The target is a bacterial ADP-ribosylglycohydrolase, or possibly one domain of it.

Target sequence: MSHVCPICAVVLEPMPRYPRYVCENCATRAVTAEGRPLVFGNEGLSGGFIAQYADTGEPYDSHACWIDGIPCHADEHRFGGIVIEVLA

Starting nanobody, numbered sequentially along the chain: EVQLVESGGGLVQPGGSLRLSCAASGGTDSFFIMGWFRQAPGKEREFVAAINTYNGKTAYADSVKGRFTISADNSKNTAYLQMNSLKPEDTAVYYCAKIDLDDDYDWGQGTLVTVSS

Backbone model:
């Protein structure tokens, strides 16, 4: 079956490991509970998860984020990059 | 248990309009996607439109953009598909779907739309 972005309903390729993943456009809108924008990335070539406040570059020591008020979890994709999933 | 009932299908001339309805009952999810899919004879079921019932955001297949509009009335647990400027290639059985967070689909029985001169 097709996967639809749980935020904006666009059709995406299914990823069985990440059944609730959001599309790239929605991922760029991730914020803290207080509404501060976030950016996510891999720490280095071997992987790793890093999150920062987009406005200041300060570390954000959490995987929690919100998109359109919907709680989500950001993490390292198994094969590199970042994946954000809506919390069940 | 979720039950979906489609209505509004029929025979229409090219250029005409139809409005499909999908009434949902049962289930306990407070957050879900309602979608419309269609299947023409000999073809695979294809995506038409979807709406996130929580935030109202919509998505459409390229073949229907500008002609079809999906909407929802959460007080009635009903999704609608307004189909304008219909073409013969829109002929299909249209299925409503309720899509939960784990990509579990509940399907309606389908409603036939025939666009023919």
């Amino acid at each position: 079956m097709s996967h639809v972005c749980p935020i904006c309903a666009v059709v995406l390729e299914p990823m069985p490991r990440y059944p609730r993943y959001v599309c790239e456009n929605c991922a760029t809108r991730a914020v803290t509970a207080e509404g501060r924008p976030l950016v996510f990335g891999n720490e280095g070539l071997s992987g790793g998860f890093i999150a920062q406040y987009a406005d200041t570059g300060e570390p954000y020591d959490s995987h929690a984020c919100w998109i359109d008020g919907i709680p989500c979890h950001a993490d390292e994709h198994r094969f590199g990059g970042i994946v954000i999933e809506v919390l069940a | 248990e979720v039950q979906l009932v489609e209505s509004g299908g029929g025979l229409v001339q090219p250029g005409g309009s139809l409005r499909l309805s999908c009434a949902a009952s049962g289930g306990t999810d407070s957050f879900f996607i309602m979608g419309w899919f269609r299947q023409a004879p000999g073809k695979e079921r294809e995506f038409v439109a979807a709406i996130n019932t929580y935030n109202g955001k919509t998505a459409y297949a390229d073949s229907v953009k500008g002609r079809f509009t999906i909407s929802a009335d959460n007080s009635k647990n009903t999704a609608y598909l307004q189909m304008n400027s219909l073409k013969p290639e829109d002929t299909a059985v249209y299925y409503c779907a309720k899509i939960d967070l784990d990509d579990d689909y509940d399907w309606g029985q389908g409603t036939l739309v025939t666009v023919s001169s």

All structures here are computed rather than measured, as is every judgment of whether a mutation strengthens, weakens or maintains binding.

The first trial makes A50F in the binder's CDR2, where the alanine only grazes target A9. The mutation is predicted to be harmful and is dropped. The variant cannot be placed on the target with confidence, so its contacts are unknown, but there may be too little room for a ring.

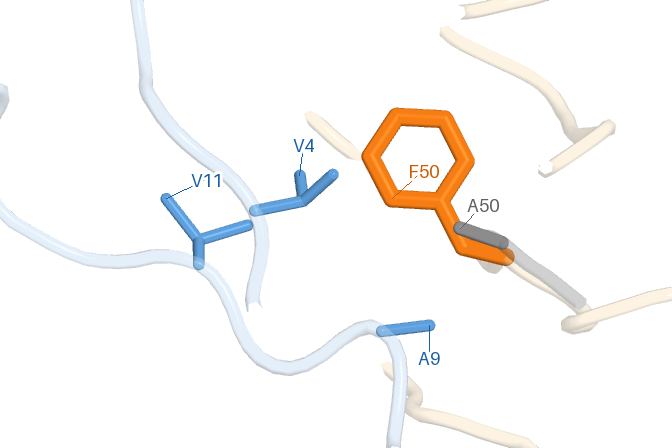
Close-up of A50F with target V4, A9 and V11, showing the old side chain in gray, the new one in orange and target residues in blue. Throughout, dashed lines are the polar contacts of just the one model drawn; the text goes by what most predictions agree on, which may be fewer bonds.

K57R changes a CDR2 lysine that rests against target C8 and forms a salt bridge with D68, close to the like charge of target R29. Predicted affinity is much higher, and this variant becomes the working design. Arginine keeps those interactions and also packs against D68, suggesting that its broad guanidinium group engages the carboxylate more fully.

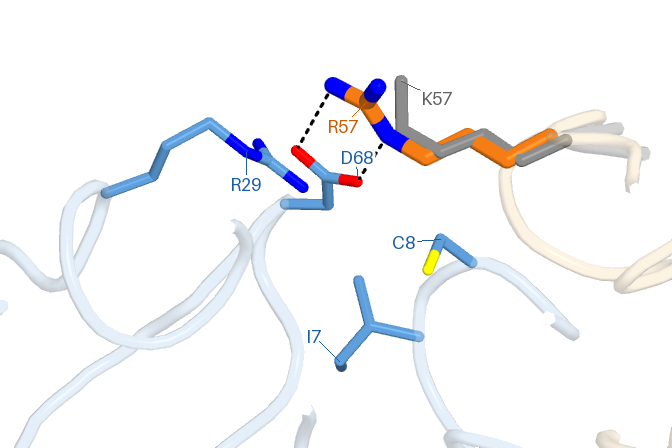
K57R with target I7, C8, R29 and D68.

In CDR3, I99G removes a side chain that lies against target V4. The calculation strongly disfavors it, and K57R remains the only mutation carried forward. No reliable binding mode emerges. Glycine probably gives up useful hydrophobic contact and may also loosen the loop.

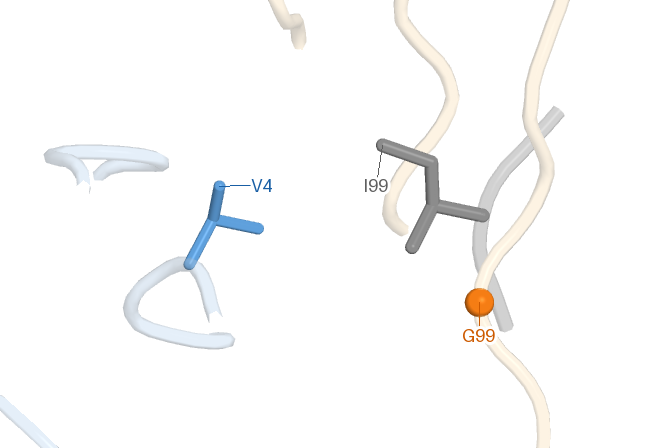
I99G with target V4.

L101F replaces a CDR3 leucine in contact with target R20 and V86. It is predicted to be harmless but no improvement, so leucine stays. The ring keeps these partners and reaches target P6, while binder D102 gains packing against R20. The site appears to accept a larger hydrophobic group without rewarding it.

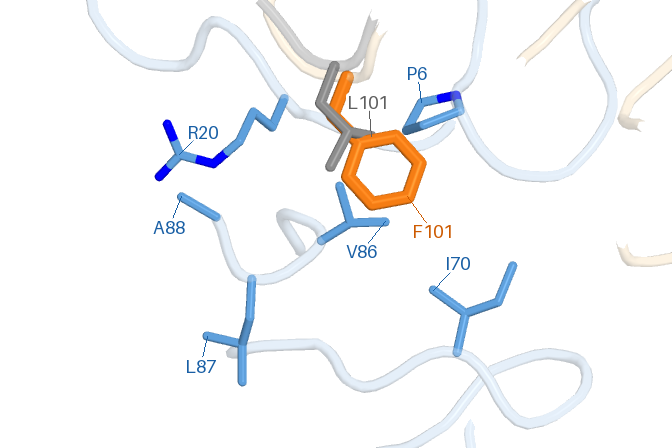
L101F with target P6, R20, I70 and V86.

Back in CDR2, A59V enlarges an alanine that sits against target A9 and V10. The variant is expected to be a much weaker binder and is discarded. Valine touches the same residues, so the contacts alone do not explain the loss; a branched side chain may be too bulky here.

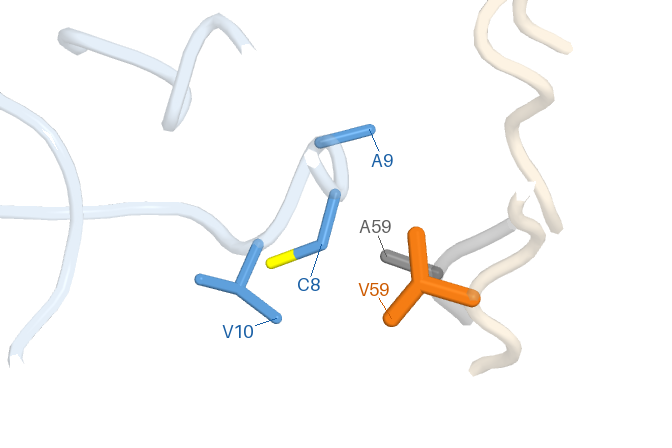
A59V with target C8, A9 and V10.

N55V alters a CDR2 asparagine that hydrogen-bonds to the backbone of target I7 and to D68, against which it also packs. Predicted affinity is lower, and asparagine is retained. Valine trades these interactions for contact with target I70, which apparently cannot make up for the lost hydrogen bonds.

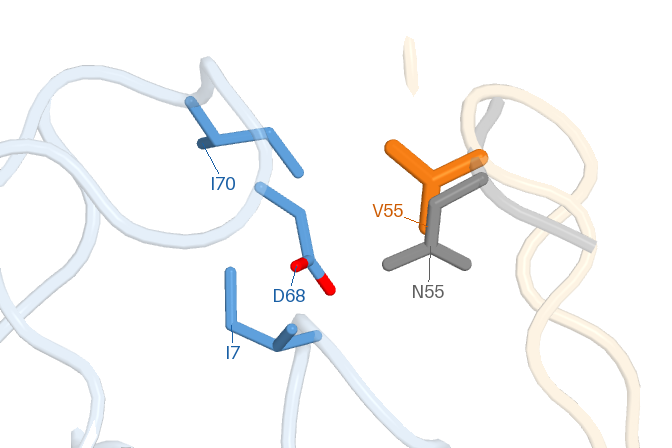
N55V with target I7, D68 and I70.

The next trial, D103Y, concerns a CDR3 aspartate that packs against target H3 and hydrogen-bonds to it. The mutation is predicted to be very harmful and is not kept. Tyrosine touches H3 and P19 but lacks the hydrogen bond, and binder I99 and L101 lose contact with target V4 and V86, respectively. The ring may be displacing the loop.

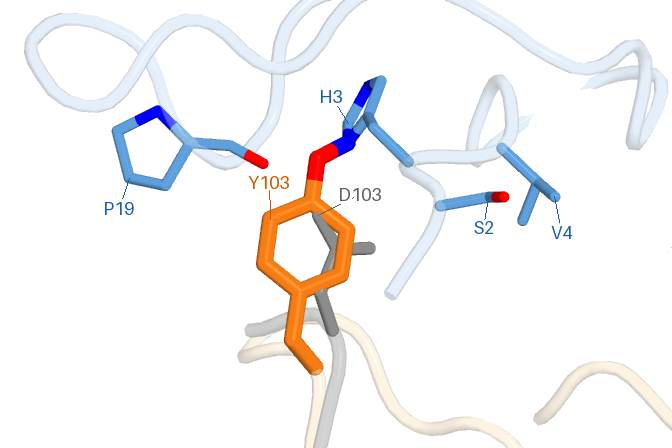
D103Y with target S2, H3, V4 and P19.

R57F substitutes an aromatic ring for the binder arginine that contacts target C8 and pairs with D68 near R29. It is strongly disfavored by the calculation, so arginine stays. The modelled complex is too uncertain to interpret, but phenylalanine cannot form the salt bridge, which is a likely cause.

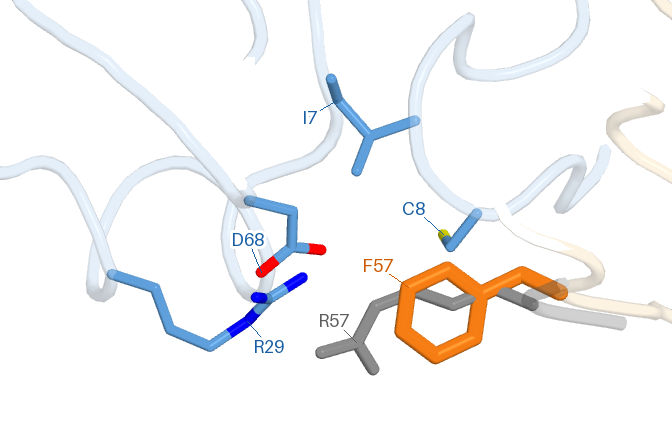
R57F with target I7, C8, R29 and D68.

I51R puts a charge at a CDR2 position that has only marginal contact with target A9. Predicted affinity is essentially unchanged, and the mutation is not adopted. Arginine is just as peripheral, suggesting that this side chain contributes little to the interface.

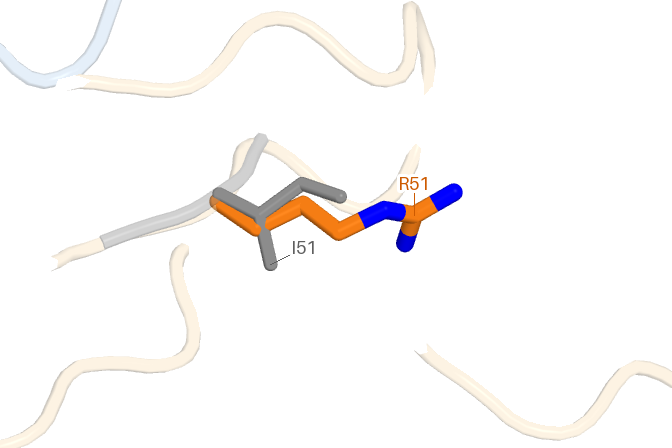
I51R, with no target residue close enough to be drawn.

R57N exchanges the binder arginine that meets target C8 and D68 for a shorter, neutral amide. A much weaker binder is expected, and the working design stands. Asparagine still touches C8 and hydrogen-bonds to D68 and the I7 backbone, but the salt bridge is gone and binder N55 loses its hydrogen bond to D68. Together with the lysine and phenylalanine results, this suggests that a long, positively charged side chain matters here, despite nearby target R29.

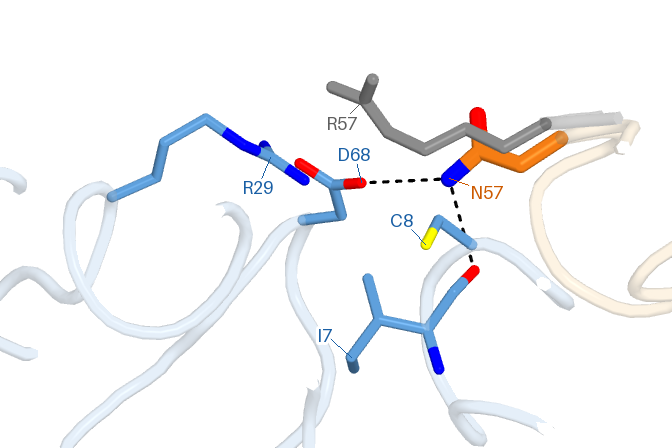
R57N with target I7, C8, R29 and D68.

In CDR1, I33G removes the side chain that covers target V4, P6 and A9. The mutation is predicted to be severely harmful and is set aside. The calculation finds no dependable arrangement of the two proteins, plausibly because glycine leaves this hydrophobic patch uncovered.

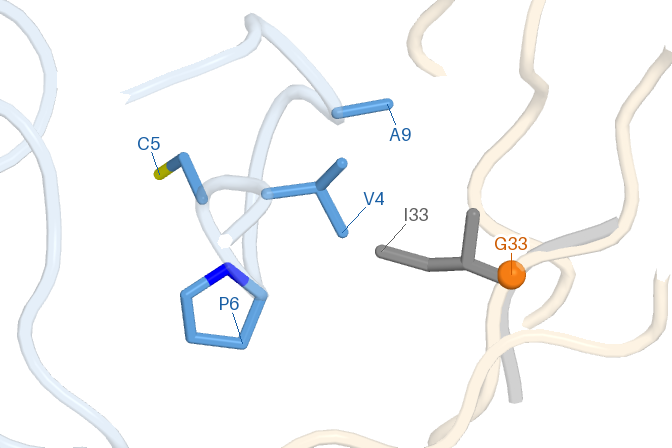
I33G laid onto the earlier design's pose, with target V4, C5, P6 and A9.

I33L replaces the same isoleucine, lying over target V4, P6 and A9, with its isomer. This is predicted to be harmless, with no gain, and isoleucine remains. Leucine contacts V4 and P6 but not A9. Compared with glycine, it suggests that hydrophobic bulk matters more here than exact shape.

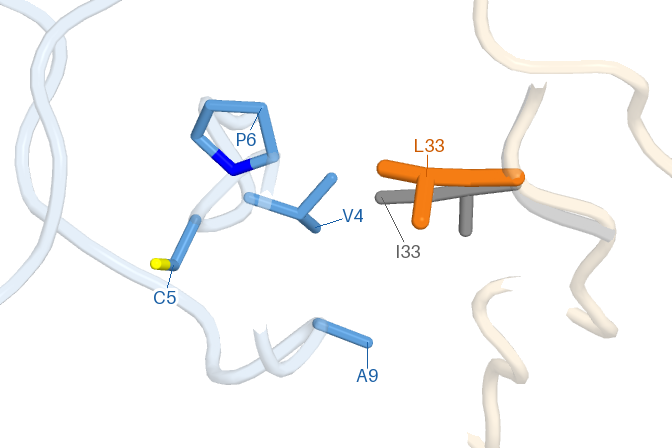
I33L with target V4, C5, P6 and A9.

F31I changes a CDR1 phenylalanine that, in the working design, rests on target I70. The calculation favors it, and it joins K57R in the working design. Isoleucine keeps the I70 contact, while binder N52 gains packing against target I7 and binder L101 loses it against R20. The smaller side chain may let the loops settle better, although the contacts offer no clear explanation.

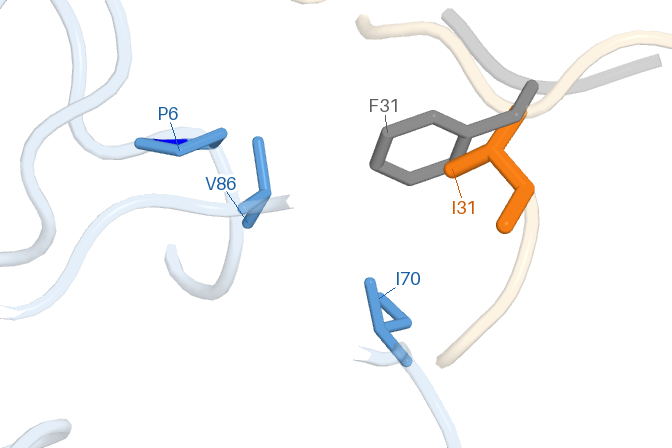
F31I with target P6, I70 and V86.

D103W places an indole where the binder aspartate touches and hydrogen-bonds to target H3. Predicted affinity is far lower, and the variant is dropped. Tryptophan contacts H3, V4 and P19 and hydrogen-bonds to the P19 backbone, yet the hydrogen bond to H3 disappears and binder I99 again loses target V4. As with tyrosine, a large ring seems to gain contacts at the expense of more valuable ones.

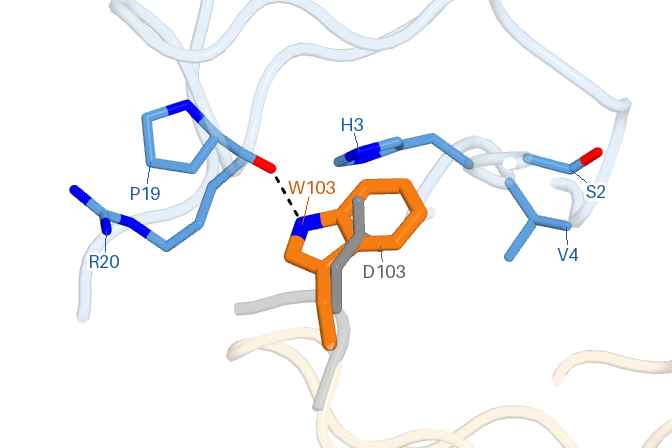
D103W with target S2, H3, V4, P19 and R20.

Y54F removes the hydroxyl from a CDR2 tyrosine lying against target I70. The change is predicted to be neutral, so tyrosine is kept. Phenylalanine preserves the I70 contact, though binder N52 no longer packs against target I7. The hydroxyl appears dispensable.

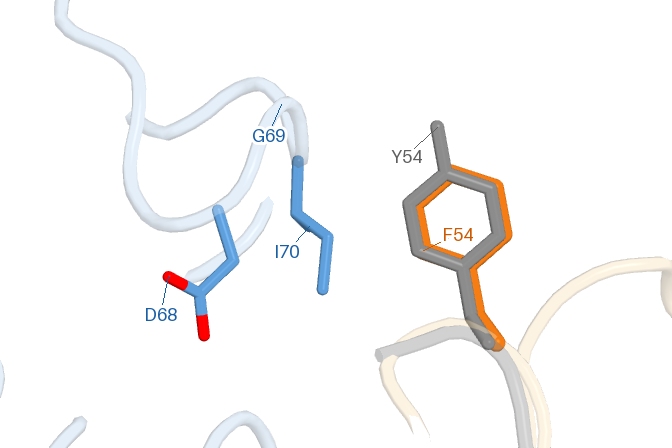
Y54F with target D68, G69 and I70.

D103N converts the binder aspartate that contacts and hydrogen-bonds to target H3 into its neutral amide. The mutation is predicted to be helpful and enters the working design. Asparagine keeps the H3 interactions and adds hydrogen bonds to the backbone of target V4 and P19. Binder L101 gains contact with target P6, while binder N52 loses its packing against I7. The likely advantage is that the amide can donate hydrogen bonds, unlike a charged aspartate, without the bulk of tyrosine or tryptophan.

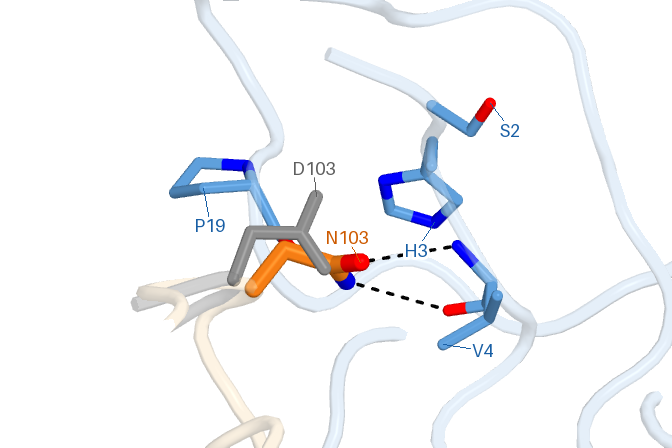
D103N with target S2, H3, V4 and P19.

The best design overall carries F31I/K57R/D103N. It is expected to be a much stronger binder than the starting nanobody, and its interface is modelled with confidence.

Final sequence: EVQLVESGGGLVQPGGSLRLSCAASGGTDSIFIMGWFRQAPGKEREFVAAINTYNGRTAYADSVKGRFTISADNSKNTAYLQMNSLKPEDTAVYYCAKIDLDNDYDWGQGTLVTVSS

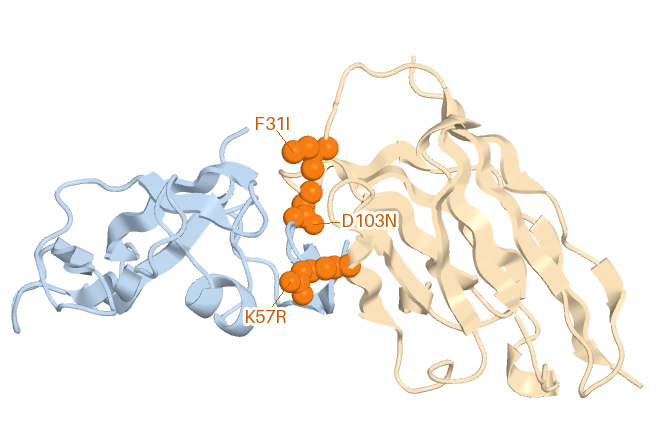
The final complex, with the target in pale blue, the binder in pale orange and side chains that differ from the start as orange spheres.

The predictions favor a binder that covers the target's N-terminal stretch with hydrophobic side chains and anchors itself with well-placed polar ones. Binder position 57 does best with arginine, paired with target D68, beside an asparagine at 55 that hydrogen-bonds to D68 and the I7 backbone. Position 103 favors a compact, neutral amide that reaches target H3 and the backbone of V4 and P19.

Hydrophobic bulk is favored at binder 33, over target P6 and A9, and at 99, over V4. Against target I70, isoleucine is preferred to phenylalanine at binder 31, while either tyrosine or phenylalanine serves at 54. Position 101 accepts leucine or phenylalanine near target V86. Binder F47, N52, D102, Y105 and W107 also contact the target but were never varied, so their preferences are unknown.

The calculations argue against enlarging the alanines at binder 50 and 59, placing glycine at 33 or 99, giving up the hydrogen bonds at 55 or the positive charge at 57, and putting a large aromatic ring at 103.